# Side-chain replacements in a nanobody directed at RelE

The target is the RelE toxin of the RelEB toxin-antitoxin system of *Neorhizobium alkalisoli*.

Target sequence: MQTVIQTSVFLAQSKRCGLSDDEIQEIVAVIAADPEGGALMAGTGGARKLRHAREGQGKSGGYRTIHYFGGGDIPVFALAIYGKNEKGNLSKS

Starting nanobody, numbered sequentially along the chain: QVQLQESGGGLVQAGGSLRLSCAASGSITIDNLMGWYRQAPGKEREFVAGIYGRTNTFYADSVKGRFTISRDNDTVYLQMNSLKPEDTAVYYCAALVVSEDDPADVRAYWGQGTQVTVSS

The predicted pose of the binder on its target:
């Protein structure tokens, strides 16, 4: 399991998506457990796009993350997170 | 539009030092992940060092303790000490940029490269 550093952009996007701290921690834990998971984005040197289920929903109704994985001895960076309908305001809190 | 320009490469004897610079133009900020890669002839491009923010630095095992990455806003530096012949390569600066308007739009930008040659 690798250390995951959350970028300021990732944190801002998490807030925009209305994610709770617990939901963010679960997403980060999934990335940390399998940094080579998801689809490699060609030409990026290690950025990967991964789907995440939201509580009570399948993967198609959840979130996508982009993270950087450059090797086993390097921290993983959570770069972006967005929902399927990112332009809609899904936060009701 | 991001453009990256490396400088500071050259010829140096083993045990010597060089300092590489990467000047970034456009919308690069302290919040962009930046780093250095290198490629020797006939080999794959390999990671050297990276930085996020001012203090989150990380290095390939082969350069730990010898190389130091640092950052001054839109310029990233690589201080290379105790150079060895196996450090000979073209060194590339790279940046990952995430669009605030389209978070699915993550792009990598690469410089043209600067040659480092370490003679025995």
């Amino acid at each position: 399991m690798q250390t995951v550093i959350q970028t300021s952009v990732f944190l801002a996007q998490s807030k925009r998506c209305g994610l709770s701290d617990d939901e963010i921690q679960e997403i980060v834990a999934v990335i940390a457990a399998d940094p080579e998971g998801g689809a490699l984005m060609a030409g990026t040197g290690g950025a990967r796009k991964l789907r995440h289920a939201r509580e009570g929903q399948g993967k198609s109704g959840g979130y996508r993350t982009i993270h950087y994985f450059g090797g086993g001895d390097i921290p993983v960076f959570a770069l972006a997170i967005y929902g399927k309908n990112e332009k809609g305001n899904l936060s009701k809190s | 539009q991001v453009q990256l320009q490396e400088s500071g490469g050259g010829l140096v004897q083993a045990g010597g030092s060089l300092r590489l610079s990467c000047a970034a133009s456009g919308s690069i900020t302290i919040d962009n992940l930046m780093g250095w890669y290198r490629q020797a002839p006939g080999k794959e491009r390999e990671f050297v060092a990276g930085i996020y923010g001012r203090t989150n630095t990380f290095y390939a095992d082969s350069v730990k303790g010898r190389f130091t990455i640092s950052r001054d806003n839109d310029t990233v530096y690589l201080q290379m000490n105790s150079l060895k012949p196996e450090d000979t390569a073209v060194y590339y600066c790279a940046a990952l940029v995430v669009s605030e308007d389209d978070p699915a739009d993550v792009r990598a930008y690469w410089g043209q490269g600067t040659q480092v040659t370490v003679s025995s």

All structures and binding effects described here are computed rather than measured.

## 1. V98P+E100D+A104F

The starting nanobody is the initial working design. In its CDR3, Val98 lies against target Val9 and Leu79, Glu100 grazes target Arg16, and Ala104 meets target Tyr82. With these replacements, the predicted outcome for binding is a decline. The candidate has no reliable pose, so any strain from the proline or crowding from the phenylalanine remains conjecture.

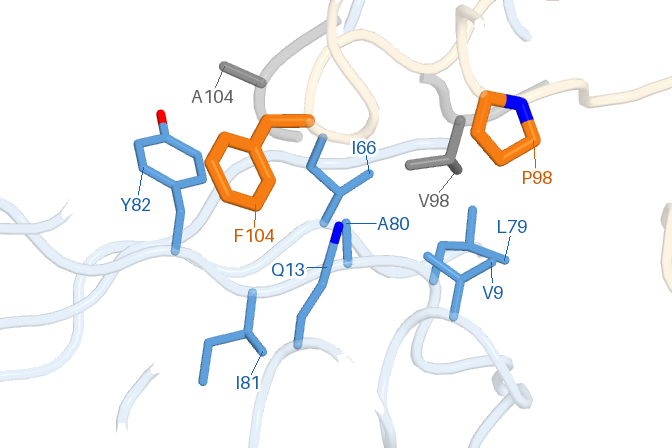
A104F and V98P near target Val9, Leu79 and Tyr82, with old side chains gray, new ones orange and target residues blue. Only one of the repeated predictions is pictured each time, with dashes for its possible hydrogen bonds; the discussion ignores those that don't recur across predictions.

## 2. Y52S+F58W

In CDR2, Tyr52 covers target Ile5, Thr7 and Phe77 and hydrogen-bonds to the Ser8 backbone, while Phe58 rests on target Ile74, Pro75 and Phe77. Predicted recognition is poorer in this variant, and its placement is uncertain. Serine probably cannot match the tyrosine's reach, and tryptophan may overfill the neighboring site.

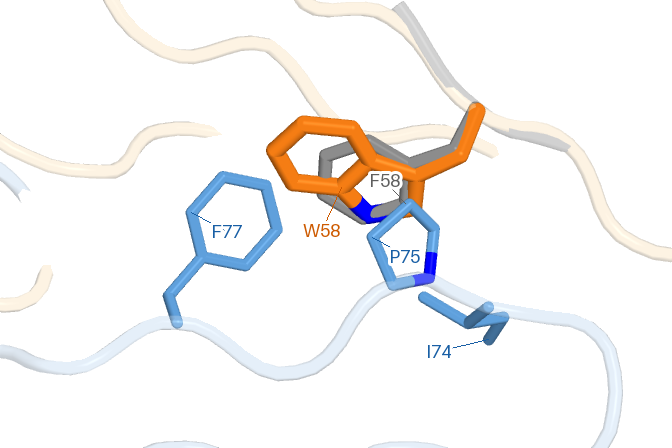
F58W beside target Ile74, Pro75 and Phe77, with the variant laid onto the earlier design's pose.

## 3. L33R+D102T+P103L

Leu33 in CDR1 contacts target Tyr68 and Phe77. In CDR3, Asp102 has no stable partner and Pro103 sits against target Tyr82. Modelled binding is worse than that of the working design. No dependable pose emerges, but placing a charge against aromatic rings and removing a loop-stiffening proline could both be costly.

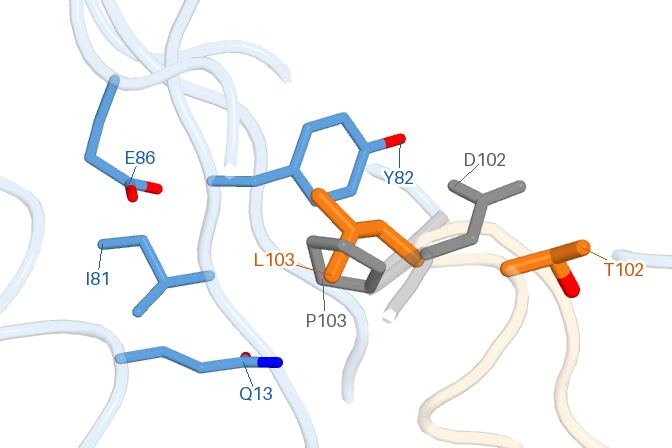
P103L and D102T near target Gln13 and Tyr82.

## 4. L33V+V98T

Both replacements are β-branched. They affect binder Leu33, on target Tyr68 and Phe77, and binder Val98, on target Val9 and Leu79. Predicted affinity improves, and this candidate becomes the working design.

Val33 retains only Phe77, and Thr98 only Leu79. Binder Asp31, already hydrogen-bonded to target Ser8, now packs against it and also bonds to the backbone of Ser8 and Val9. Binder Asn56, Leu96 and Trp110 lose their contacts with target Ile5, Thr44 and Gly43, respectively. The pair may let CDR1 settle closer to the target.

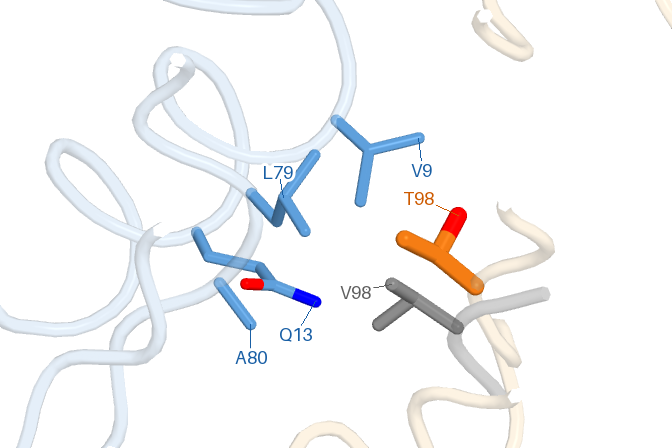
V98T near target Val9 and Leu79.

## 5. N56V+V106Y

Asn56 in CDR2 only brushes target Ile5, while Val106 in CDR3 packs against target Ile66. The computed outcome is a large decline in binding, with no trustworthy pose. Tyrosine may be too bulky for the valine's site, although its effect cannot be separated from that of N56V.

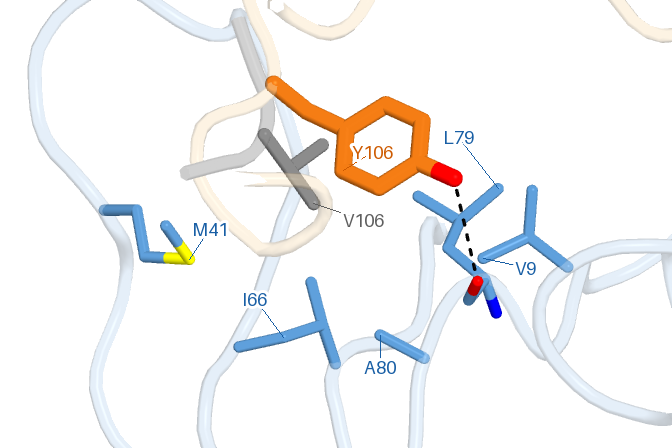
V106Y near target Met41, Ile66 and Leu79.

## 6. M34F+L96F

Phenylalanine replaces Met34 in CDR1, which makes no lasting target contact, and Leu96 in CDR3, which leans on target Tyr68. Recognition is predicted to be much poorer. The complex is too uncertain to assign contacts, though a rigid ring at 96 may fit poorly against Tyr68.

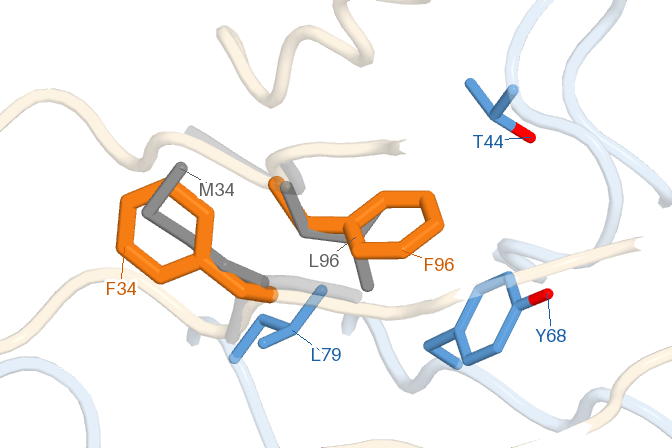
L96F and M34F, with target Thr44, Tyr68 and Leu79.

## 7. D31G+F58E+A104P

Binder Asp31 touches target Thr7 and hydrogen-bonds to Ser8 and the Ser8–Val9 backbone. Binder Phe58 covers target Ile74, Pro75 and Phe77, and binder Ala104 meets target Tyr82. Expected binding is far worse than that of the working design.

Gly31 makes no steady contact and Glu58 keeps only Pro75, whereas Pro104 adds target Ala80. Binder Val106 gains target Leu79, but binder Phe47, Thr98 and Pro103 each lose a partner. Removing the aspartate's hydrogen bonds and putting a carboxylate on a hydrophobic patch are the likeliest costs.

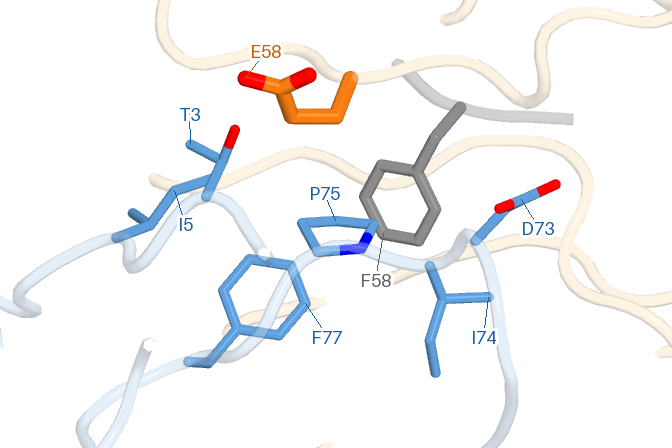
F58E beside target Ile74, Pro75 and Phe77.

## 8. I28T+A104P

Ile28 in CDR1 has no regular contact with the target, and Ala104 in CDR3 touches target Tyr82. Predicted affinity rises above that of the working design, and both replacements are carried forward.

Thr28 remains unengaged, while Pro104 spans target Ala80 and Tyr82. Binder Asn56, Glu100 and Val106 gain target Ile5, Val9 and Ala47, respectively, although binder Tyr37 loses its hydrogen bond to target Tyr68 and Pro103 leaves target Gln13. Consecutive prolines may hold CDR3 in a complementary shape, but a contribution from Thr28 is not excluded. The result also points to D31G or F58E as the burden in candidate 7.

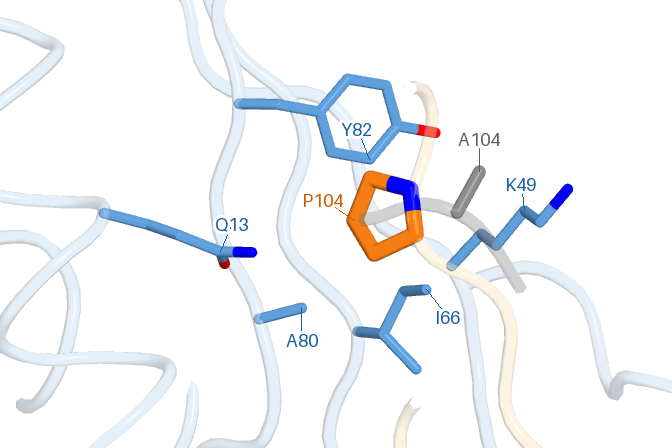
A104P beside target Ala80 and Tyr82.

## 9. P103A+V106A

Alanine replaces binder Pro103, on target Tyr82, and binder Val106, which sits among target Ala47, Ile66 and Leu79. The predicted outcome is a steep decline in binding. Ala103 has no steady partner, Ala106 only skims its surroundings, and binder Pro104 loses target Ala80. The smaller side chains appear to leave this hydrophobic surface underfilled.

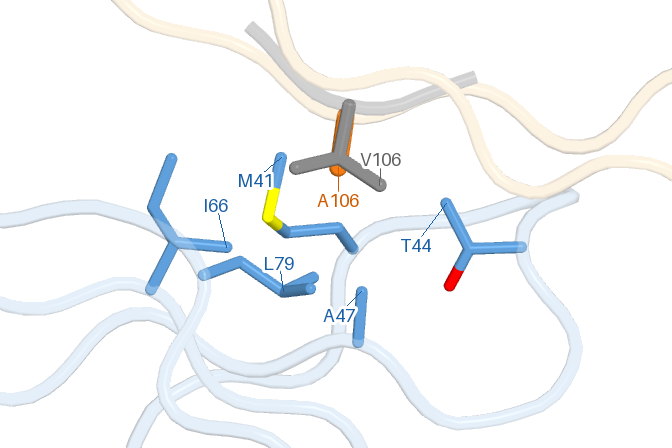
V106A among target Ala47, Ile66 and Leu79.

## 10. D31T+F58L

These replacements alter binder Asp31, hydrogen-bonded to target Ser8, and binder Phe58, on target Ile74, Pro75 and Phe77. Modelled recognition is much poorer. Thr31 forms no lasting contact and Leu58 misses Ile74. Binder Tyr52 also loses target Thr7 and its bond to the Ser8 backbone, and binder Phe47 leaves target Asp73. Preserving polarity at 31 and hydrophobicity at 58 seems insufficient without the original reach and shape.

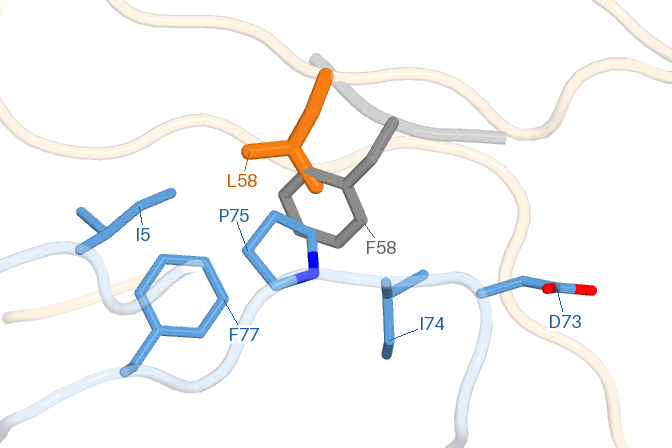
F58L beside target Ile74, Pro75 and Phe77.

## 11. V33I+M34Y+N56L

Binder Val33 touches target Phe77, Met34 has no stable target partner, and binder Asn56 touches target Ile5. Predicted binding is better than that of the working design, which this candidate replaces.

Ile33 and Leu56 keep the same partners, Tyr34 stays out of contact, and binder Val106 gains target Met41. More nonpolar surface against Phe77 and Ile5 could help, but the contacts change too little to explain the gain. The tolerance of a ring at 34 makes L96F the more suspect replacement in candidate 6.

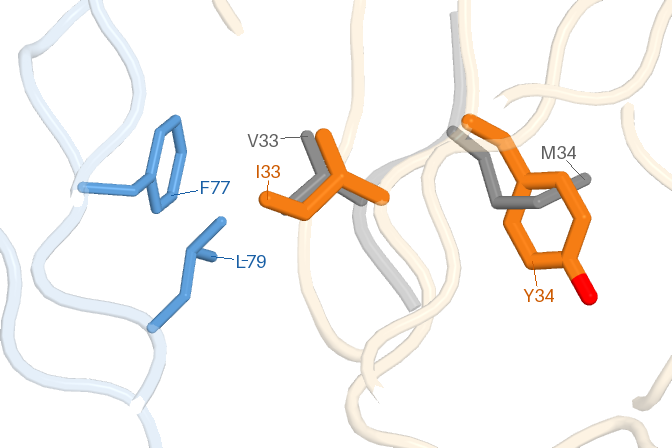
V33I and M34Y, with target Phe77 and Leu79.

## 12. I33V+F58Y+V106G

Binder Ile33 and Phe58 share target Phe77, with Phe58 extending to Ile74 and Pro75. Binder Val106 nestles among target Met41, Ala47, Ile66 and Leu79. Predicted affinity falls sharply, and no credible pose results. Valine at 33 served in earlier working designs, so the likelier causes are the gap left by glycine and the added hydroxyl at 58.

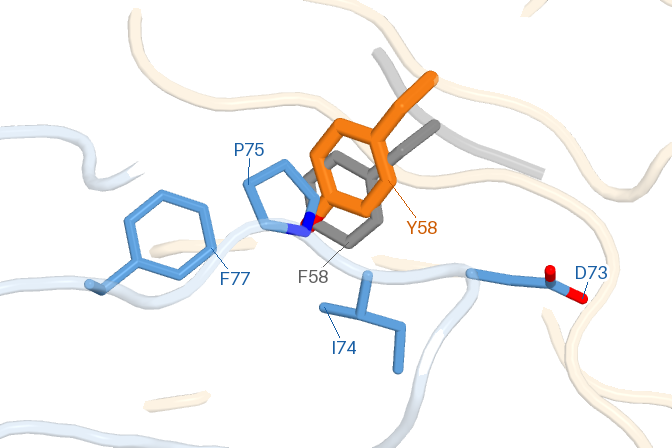
F58Y near target Ile74, Pro75 and Phe77.

## 13. F58W+Y59I+V106E

In CDR2, Phe58 occupies its patch around target Pro75, and Tyr59 grazes target Asp73. Binder Val106 fills the site around target Ile66. The computed outcome is a large decline in binding. The pose is unresolved, but burying glutamate among nonpolar residues should be costly, and tryptophan may again be oversized.

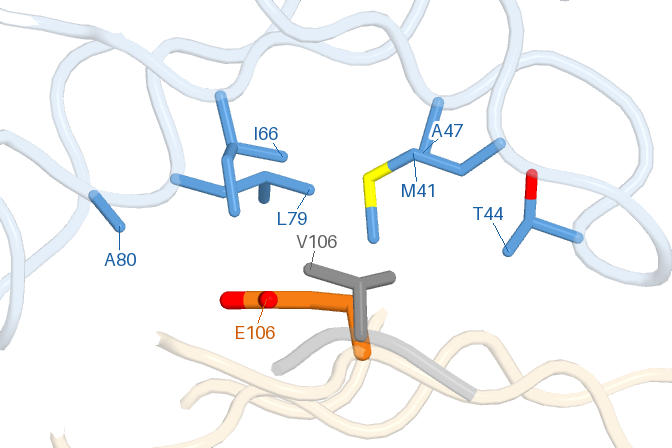
V106E among target Met41, Ala47, Ile66 and Leu79.

## 14. I33L+F58M+P103Y

The binder residues replaced are Ile33, on target Phe77, Phe58, on target Ile74, Pro75 and Phe77, and Pro103, on target Tyr82. Recognition is expected to be far poorer.

Leu33 and Met58 retain their partners, but Tyr103 finds no steady one. Binder Asp31 loses hydrogen bonds to target Thr7 and the Val9 backbone, and binder Phe47 leaves target Asp73. Flexible methionine may touch the same residues as a flat ring without seating the binder as well, though the other replacements could equally contribute.

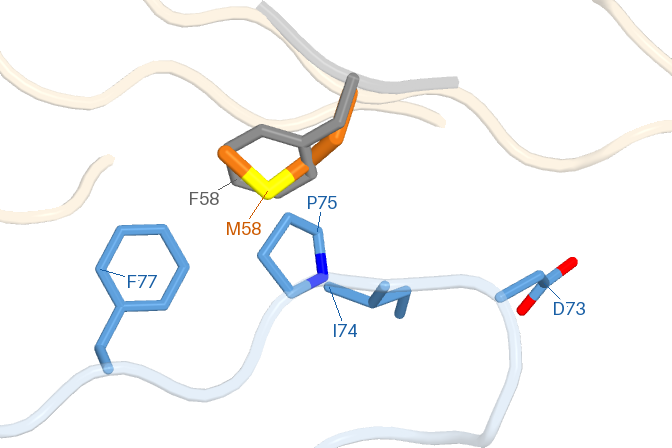
F58M beside target Ile74, Pro75 and Phe77.

## 15. D31T+Y59F

Binder Asp31 hydrogen-bonds to target Thr7, Ser8 and the Ser8–Val9 backbone, whereas binder Tyr59 makes only glancing contact with target Asp73. Modelled binding is worse than that of the working design. Phe59 remains peripheral, and Thr31 merely packs against Val9. The lost hydrogen bonds are the probable cause: Ser8 and Val9 begin a helix, where exposed backbone NH groups suit a carboxylate.

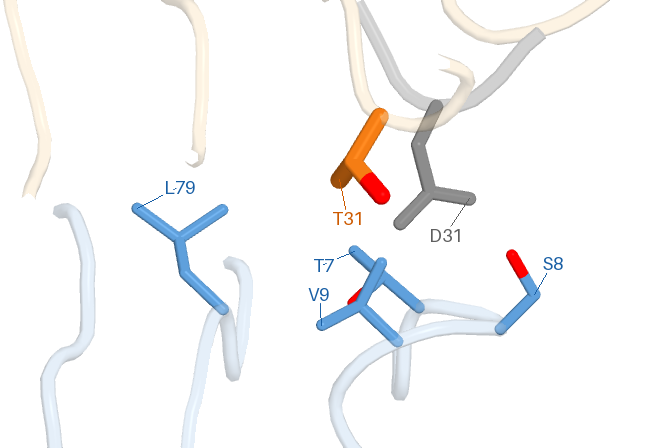
D31T beside target Thr7, Ser8 and Val9.

## 16. E100K+P103Y+P104F

In CDR3, Glu100 touches target Val9, Pro103 and Pro104 share target Tyr82, and Pro104 also reaches Ala80. Predicted affinity declines from that of the working design.

Lys100 has no stable contact, Tyr103 shifts to target Gln13 and Leu90, and Phe104 keeps only Tyr82. Binder Thr98 also loses target Leu79. The new aromatic contacts apparently fail to offset the loss of the prolines, the charge reversal, or both.

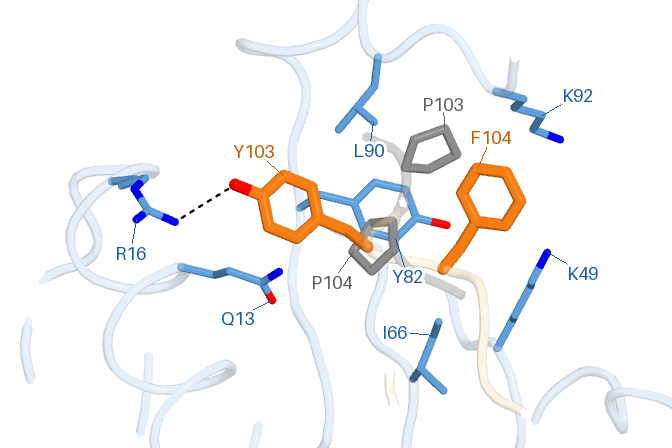
P104F and P103Y near target Gln13, Tyr82 and Leu90.

## 17. D31M+P103L

Nonpolar side chains replace binder Asp31, bonded to the target's Thr7–Val9 segment, and binder Pro103, on target Tyr82. The predicted outcome is a large decline in binding. Met31 packs against Ser8 without hydrogen bonds, and Leu103 has no steady contact. Added hydrophobicity seems to substitute for neither the carboxylate nor the proline's constrained shape.

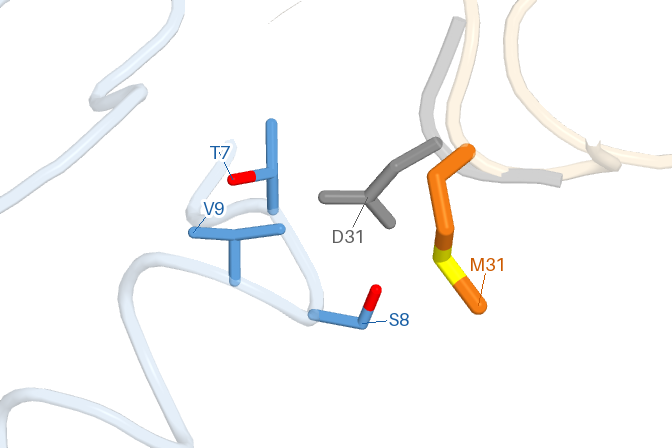
D31M beside target Thr7, Ser8 and Val9.

## What the predictions favor

The best design is candidate 11, which differs from the start by I28T+L33I+M34Y+N56L+V98T+A104P. Its interface is modelled with confidence, and its predicted binding is far better than that of the starting nanobody.

Final sequence: QVQLQESGGGLVQAGGSLRLSCAASGSTTIDNIYGWYRQAPGKEREFVAGIYGRTLTFYADSVKGRFTISRDNDTVYLQMNSLKPEDTAVYYCAALVTSEDDPPDVRAYWGQGTQVTVSS

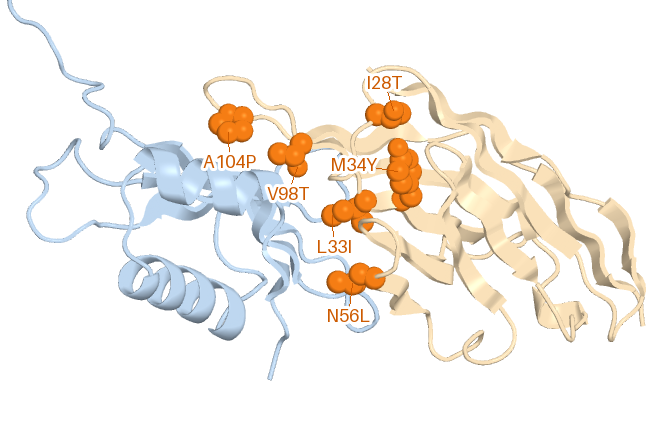
The final complex, with the target pale blue, the binder pale orange and side chains that differ from the start as orange spheres.

Because replacements were always combined, preferences at individual positions are inferences. At the target's Thr7–Val9 segment, the predictions favor aspartate at binder position 31, supported by Tyr52. On the hydrophobic surface formed by target Ile5, Ile74, Pro75 and Phe77, they favor phenylalanine at 58, with the aliphatic Ile33 and Leu56 alongside.

In CDR3, they favor valine at 106 for the site among target Met41, Ala47, Ile66 and Leu79, and prolines at 103 and 104 against target Tyr82. Binder Leu96 and Thr98 add compact contacts with target Tyr68 and Leu79.

The predictions argue against giving up Asp31, Phe58 or Pro103, even for chemically similar residues at 31 and 58. They also disfavor charges on the hydrophobic patches, large rings at 96, 103 and 104, and side chains that underfill or overfill the site at 106.